User: The target is an SRPBCC family protein from Actinomycetota.

Target sequence: MAGGAVDFAVPAEAAYDFLVDPTQRPRWQSSLRAVELRDGWEPGDPVEAGLRWVDVTWPGLRPRMTLTRAERPGLWAESGEWGAFSADLTLTFTPRAAGCRVLADFEVRAAGRWSPLGRVATVAGVRPVLADLRRAARILGAA

Starting nanobody, numbered sequentially along its chain: EVQLVESGGGLVQAGGSLRLSCVASGITLSKNNMAWYRQPPGNERDWVATIFGDFISYADSVKGRFTVSRDNAKNTLYLQMNSLEPEDTATYYCWDNNQEIWGQGTLVTVSS

The predicted pose of the binder on its target:
């Protein structure tokens, strides 16, 4: 597991709702060009565990994503799969007097002989994940 | 100078409706992260709703009953409050998260 924390200047509920919404992902995740919604979910529907979508990255990679936990406003988690790679991301939201703190924990794994690449990707992903969360914090707050 | 002025508060019976307005000057509302907060008597301010572009988020206690909206031509933020309960009694404040400015508030009293 790797990660870090980012402070948001909005309540945990607002941060949670923004970050968990698949249609908002391209606004804050710099690697994403778009998302493709699945399961008949439409914007405005409840965002619940089991929700699936596809992230569409700028290079054209299309990981399949599943929301695995949706415990508003304190925690949500997702998993992604692409080829031999899988990834888990958990965000934990702790209220503070002037907003909330968002703790990111994530891991990338690769199957079989590719296992060391998963560990490398986990370490290499720390800065991009935190940079994306800081972007979300700027979008939602006065920064 | 940036100012936010709330209006539309008053006394209403439980189950009733009110629409609050927040008129902004010195900013363009549609460009900012705007929110409604409320402060019940003797308590701290509680977040009610956020509107920022096409993103809208509500506190659990008001989901399905309250609707936030914006009229860009009038530079006005609205809070439509339906199915009001005595627990909704509070002074309601408009907040501009970018400017870090509060309005002066408008009192809503919900009687049983």
């Amino acid at each position: 597991m790797a990660g870090g924390a980012v402070d948001f200047a909005v309540p945990a509920e607002a941060a949670y709702d923004f970050l968990v919404d698949p249609t908002q992902r391209p606004r804050w995740q710099s690697s994403l060009r778009a998302v493709e919604l699945r399961d008949g979910w439409e914007p405005g529907d409840p965002v619940e565990a089991g929700l699936r979508w596809v992230d569409v990255t700028w290079p054209g990679l299309r990981p399949r994503m599943t929301l695995t936990r949706a415990e508003r406003p304190g925690l949500w988690a997702e998993s992604g799969e692409w080829g031999a790679f899988s990834a888990d991301l958990t965000l934990t939201f702790t209220p503070r007097a002037a907003g909330c703190r968002v703790l990111a924990d994530f891991e990338v794994r690769a199957a079989g002989r590719w296992s060391p690449l998963g560990r490398v990707a986990t370490v290499a992903g720390v800065r991009p994940v935190l940079a994306d969360l800081r972007r979300a914090a700027r979008i939602l707050g006065a920064a | 100078e940036v100012q936010l002025v709330e209006s539309g508060g008053g006394l209403v019976q439980a189950g009733g409706s009110l629409r609050l307005s927040c008129v902004a000057s010195g900013i363009t509302l549609s460009k900012n992260n705007m929110a409604w907060y409320r402060q019940p008597p003797g308590n701290e301010r509680d977040w009610v709703a956020t509107i920022f572009g096409d993103f809208i988020s509500y506190a659990d206690s008001v989901k399905g009953r309250f609707t936030v909206s914006r009229d860009n031509a009038k530079n006005t933020l609205y809070l439509q409050m339906n199915s009001l309960e005595p627990e909704d009694t509070a002074t309601y404040y408009c907040w501009d998260n970018n400017q870090e400015i509060w309005g002066q508030g408008t009192l809503v009293t919900v009687s049983s």

All structures and outcomes here come from computational predictions of the interface, not from measurements.

The first trial makes two binder swaps, Asn33Val and Tyr58Phe. Asn33 rests against target Leu140 and hydrogen-bonds to its backbone, while Tyr58's backbone bonds to target Arg72. Is the binder improved?

Model: It appears so, by a large predicted margin, and both swaps are kept. Val33 loses the hydrogen bond but stays against Leu140, and Phe58 retains the backbone bond. Binder Ser57 gains contact with target Ala14, while binder Phe55 leaves Leu140. Nonpolar valine plausibly suits its leucine neighbor, but neither swap can be credited alone.

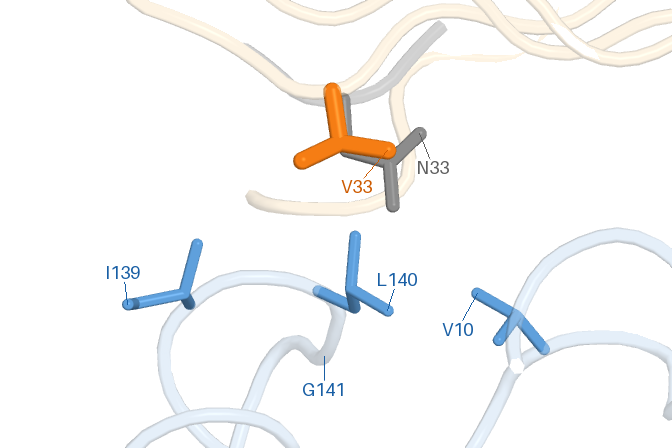
Asn33Val near target Ile139 and Leu140, with the old side chain gray, the new one orange and target residues blue. Throughout, dashed lines are the polar contacts of just the one model drawn; the description keeps to bonds found in a majority of the models.

User: Binder Glu100, in CDR3, has no steady target contact. Would Glu100Lys disrupt binding?

Model: No, it enhances predicted binding and joins the best design so far. Lys100 hydrogen-bonds to the backbone of target Gly141, and binder Asn97 gains a bond to that of target Ala9. Lysine probably helps because it can donate to a backbone carbonyl, which glutamate cannot.

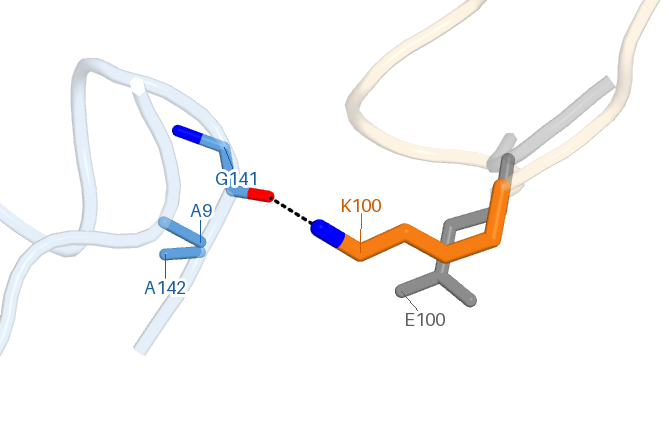
Glu100Lys near target Ala9, Gly141 and Ala142.

User: Binder Phe55, in CDR2, lies against target Asp17 and Phe18. Does Phe55Ile compromise binding relative to the best design so far?

Model: Yes, severely in the prediction. Ile55 touches target Asp17 and Gln24 but not Phe18. Binder Thr50 and Phe52 gain contacts, but binder Trp47 leaves target Ala14, and binder Asp54 loses its salt bridge to target Arg27. A branched chain seems a poor substitute for the flat ring.

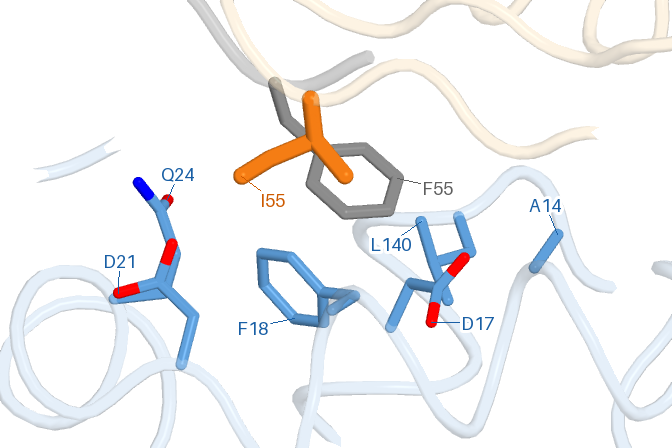
Phe55Ile near target Asp17, Phe18 and Gln24.

User: Binder Ser57, in CDR2, nestles against target Ala14 and Asp17 and hydrogen-bonds to the latter. Binder Asn98 only grazes target Gly141. With Ser57Thr and Asn98Ala, is binding tightened or loosened?

Model: Greatly loosened, by the look of the prediction. Thr57 keeps serine's contacts and adds a bond to target Arg72, while Ala98 brushes target Ala143. Binder Phe55 gains target Gln24, and binder Asn97 loses its bond to target Ala9. These changes do not readily explain so large a drop.

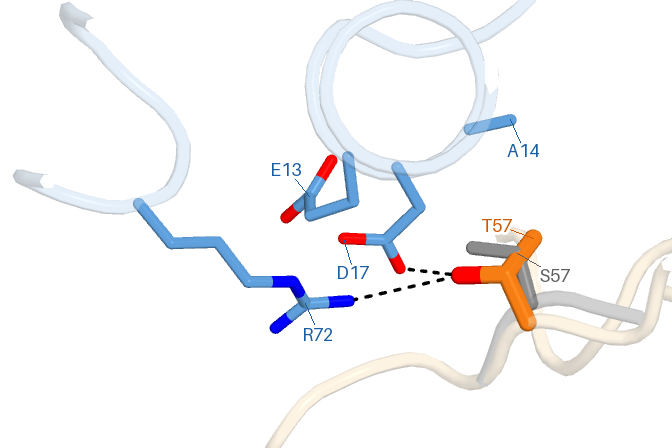
Ser57Thr near target Ala14, Asp17 and Arg72.

User: Binder Phe55 and Ser57 both touch target Asp17. Is the binder improved by Phe55Met with Ser57Asn?

Model: It appears not; predicted binding worsens sharply, and no reliable pose emerges. Losing the ring or enlarging the serine could each be responsible.

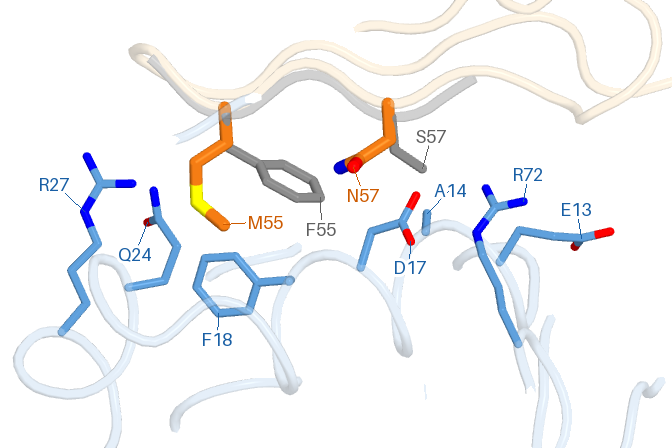
Ser57Asn and Phe55Met, laid onto the earlier pose, near target Ala14, Asp17 and Phe18.

User: Would Ser57Leu with Phe58Trp disrupt binding? The serine bonds to target Asp17, and the phenylalanine's backbone to target Arg72.

Model: Yes, predicted binding is badly disrupted, leaving the binder's position uncertain. Leucine lacks serine's hydroxyl and both swaps add bulk, so either may contribute.

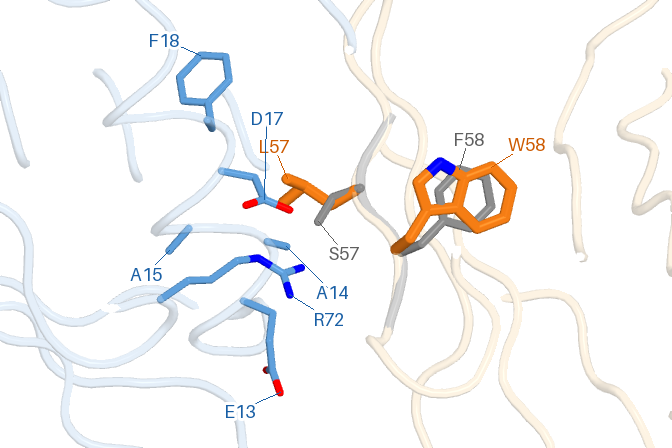
Ser57Leu and Phe58Trp, laid onto the earlier pose, near target Ala14, Asp17 and Arg72.

User: Does Ser57Tyr alone, at the binder's contact with target Ala14 and Asp17, compromise binding?

Model: Yes, the prediction is far worse, with no trustworthy placement. Tyrosine has a hydroxyl, but at the end of a large ring that probably cannot fit here.

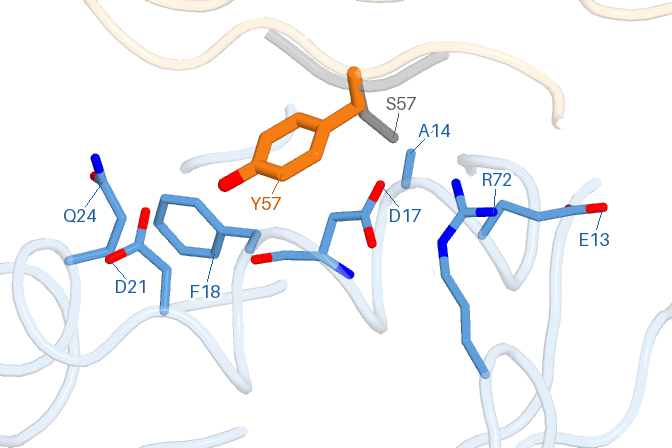
Ser57Tyr, laid onto the earlier pose, near target Glu13, Ala14 and Asp17.

User: Binder Val33, in CDR1, touches target Leu140, and binder Ser57 bonds to target Asp17. Do Val33Thr and Ser57Arg tighten or loosen binding?

Model: They loosen it greatly in the prediction, and the complex is unresolved. Arginine's charge complements Asp17, but its size may not suit, and threonine adds polarity beside a leucine.

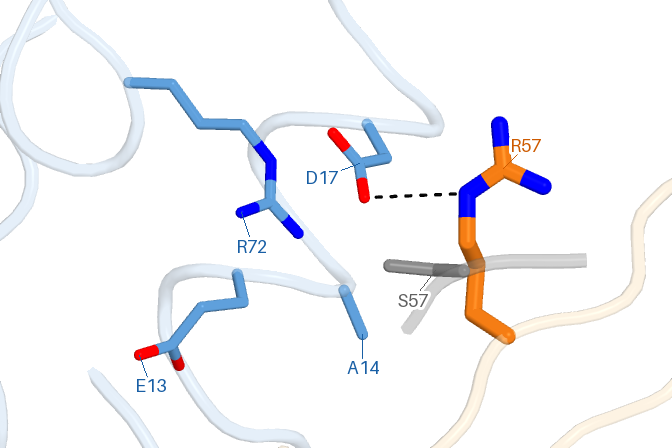
Ser57Arg near target Glu13, Asp17 and Arg72.

User: Binder Thr50 just brushes target Ala14, which binder Ser57 also touches. Is the binder improved by Thr50Leu with Ser57Asp?

Model: It appears not; expected binding falls steeply, without a dependable pose. Aspartate would face the like-charged target Asp17, and leucine may add crowding.

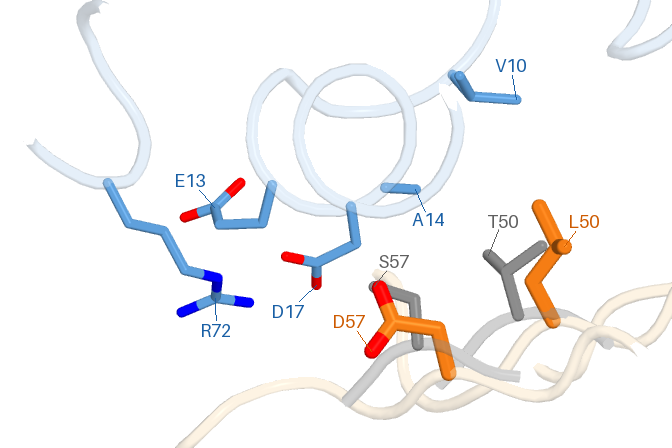
Ser57Asp and Thr50Leu near target Glu13, Ala14 and Asp17.

User: Would Ser57Asp with Phe58Met disrupt binding? The original residues bond to target Asp17 and Arg72, respectively.

Model: Yes, predicted binding is heavily disrupted, and no clear arrangement emerges. Methionine could in principle keep a backbone bond, so the shared aspartate is the likelier cause, though it is not isolated.

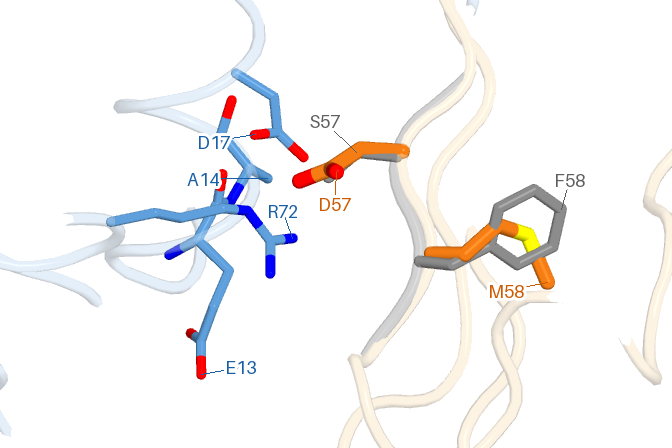
Ser57Asp and Phe58Met, laid onto the earlier pose, near target Asp17 and Arg72.

User: Binder Asp54 bonds to target Gln24 and forms a salt bridge with target Arg27, while binder Ser57 bonds to target Asp17. Do Asp54Pro and Ser57Arg compromise binding?

Model: Yes, greatly in the prediction, which cannot place the binder reliably. Proline removes the charge and constrains the loop, while arginine may again be too large.

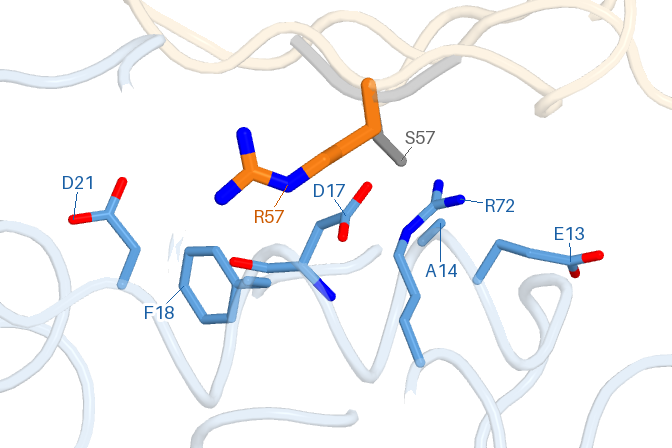
Ser57Arg, laid onto the earlier pose, near target Ala14, Asp17 and Arg72.

User: With Phe55Arg, replacing the binder's ring against target Asp17 and Phe18, is binding tightened or loosened?

Model: Much loosened, going by the prediction, with no convincing pose. Any attraction to Asp17 apparently cannot replace aromatic packing against Phe18.

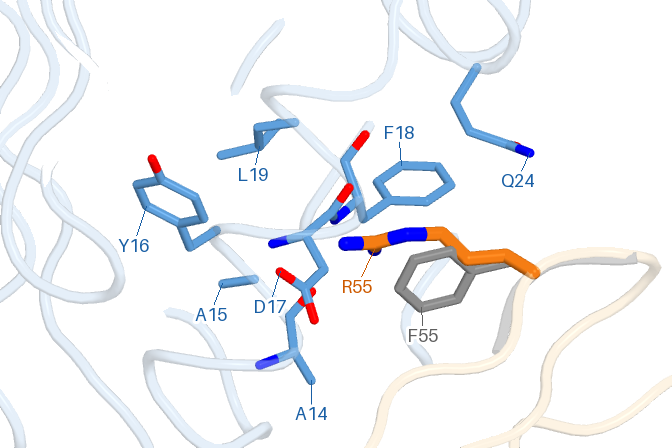
Phe55Arg, laid onto the earlier pose, near target Asp17, Phe18 and Gln24.

User: Binder Asn98, in CDR3, makes only glancing contact with target Gly141. Is the binder improved by Asn98His?

Model: It appears not; predicted binding worsens. His98 gains a hydrogen bond to the backbone of target Ile139, so the contacts do not explain the decline.

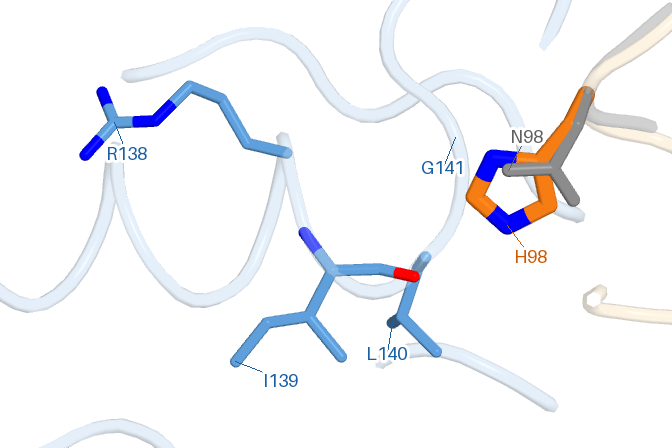
Asn98His near target Ile139, Leu140 and Gly141.

User: Would Ser57Glu, replacing the binder's hydroxyl that bonds to target Asp17, disrupt binding?

Model: Yes, the predicted loss is large and the pose indeterminate. Repulsion from Asp17 may contribute, but neutral tyrosine also fares badly alone, suggesting that size matters too.

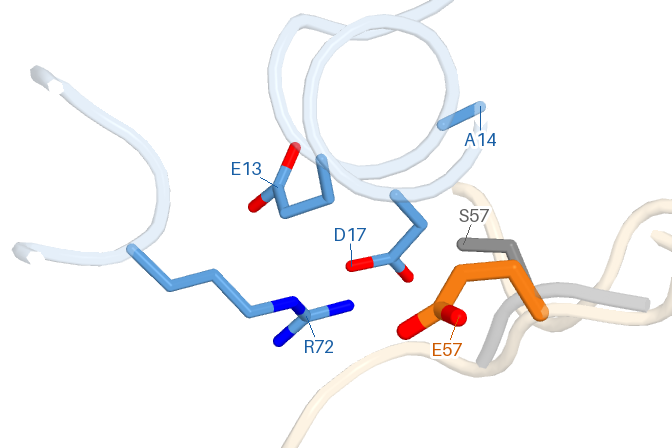
Ser57Glu, laid onto the earlier pose, near target Glu13, Ala14 and Asp17.

User: Does Phe55Asn, at the binder's contact with target Asp17 and Phe18, compromise binding?

Model: Yes, by a wide predicted margin. Asn55 touches Phe18 and hydrogen-bonds to target Asp21 and the Asp17 backbone. However, the binder shifts, losing Trp47's contact with target Ala14 and Asp54's salt bridge to target Arg27. The ring probably helps position its neighbors.

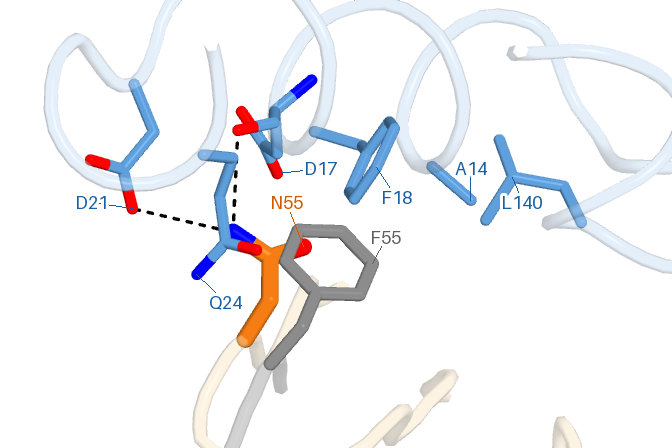
Phe55Asn near target Asp17, Phe18 and Asp21.

User: Binder Val33 meets target Leu140, and binder Phe55 meets target Asp17 and Phe18. With Val33Pro and Phe55Met, is binding tightened or loosened?

Model: Far looser, as modelled. Pro33 keeps Leu140, Met55 keeps only Phe18, and binder Ser57 gains a bond to the backbone of target Glu13. Binder Trp47 and Asp54 lose the same contacts as with Phe55Ile and Phe55Asn, which points to the missing ring without clearing proline.

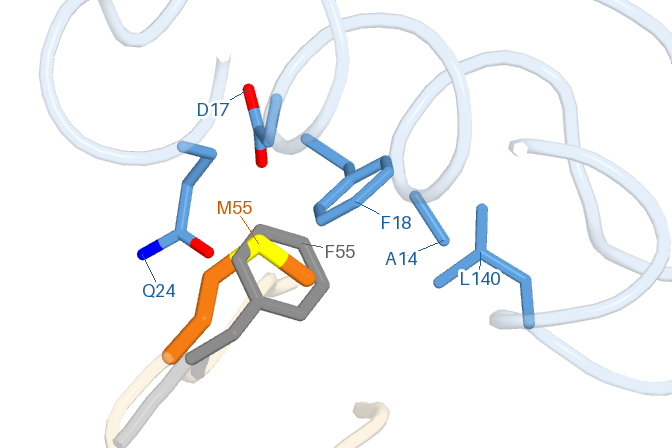
Phe55Met near target Asp17, Phe18 and Gln24.

User: Binder Asn97 bonds to the backbones of target Ala9 and Leu140, and binder Phe55 leans on target Asp17 and Phe18. Is the binder improved by Phe55Lys with Asn97His?

Model: It appears not; predicted binding is far worse, with no settled pose. Lysine removes the ring, and histidine may not reproduce asparagine's two bonds.

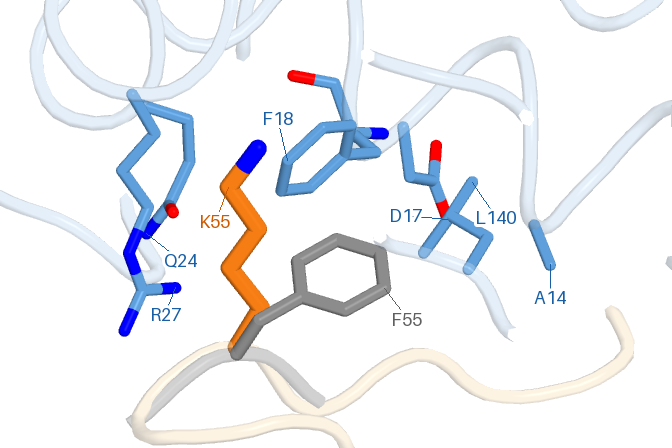
Phe55Lys, laid onto the earlier pose, near target Asp17, Phe18 and Gln24.

User: In CDR2, binder Phe52 sits against target Ile139, while binder Gly53 has no steady contact. Would Phe52Leu with Gly53Asp disrupt binding?

Model: No, the pair enhances predicted binding and is kept. Leu52 preserves the Ile139 contact, and Asp53 forms a salt bridge with target Arg27. That charge pairing is a plausible reason, though neither swap is isolated.

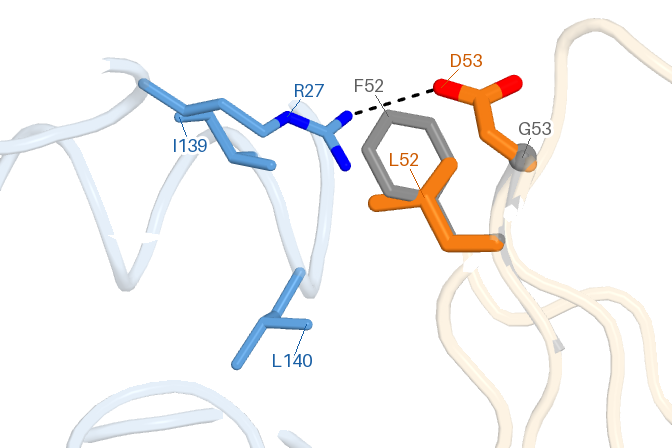
Phe52Leu and Gly53Asp near target Arg27, Ile139 and Leu140.

User: Which design is best overall, and what does this target want?

Model: The best carries Asn33Val, Phe52Leu, Gly53Asp, Tyr58Phe and Glu100Lys. It has a confidently modelled interface and is predicted to bind far better than the start.

Its sequence is: EVQLVESGGGLVQAGGSLRLSCVASGITLSKNVMAWYRQPPGNERDWVATILDDFISFADSVKGRFTVSRDNAKNTLYLQMNSLEPEDTATYYCWDNNQKIWGQGTLVTVSS

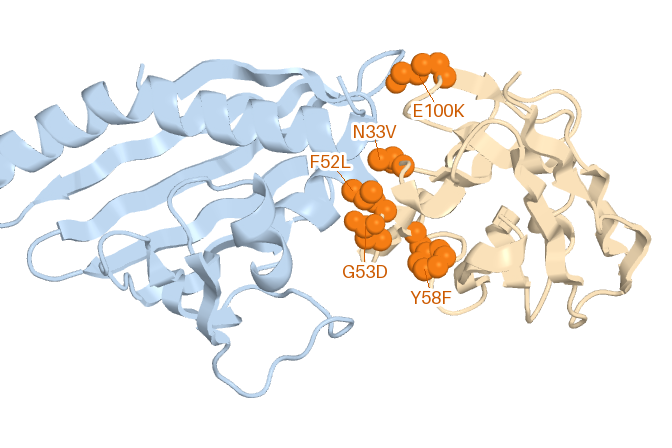
The final complex, with the target pale blue, the binder pale orange and side chains that differ from the start as orange spheres.

The predictions favor a binder with aromatic Phe55 against target Asp17 and Phe18, and small Ser57 against target Ala14, donating a hydrogen bond to Asp17. They also favor nonpolar binder residues at 33 and 52, against target Leu140 and Ile139, with framework Trp47 covering target Pro11, Glu13 and Ala14.

Around these, the favored design pairs acidic binder Asp53 and Asp60 with target Arg27 and Arg72, although binder Lys63 puts a like charge near Arg72. Binder Asp54 now bonds only to target Gln24, the Phe58 backbone holds Arg72, and binder Asn97 links the backbones of target Ala9 and Leu140. Lysine is preferred to glutamate at binder position 100, though its bond to target Gly141 is not evident in the final model.

The predictions argue against losing the ring at binder position 55, placing larger or charged side chains at 57, and putting histidine at 98, even where a swap adds a hydrogen bond.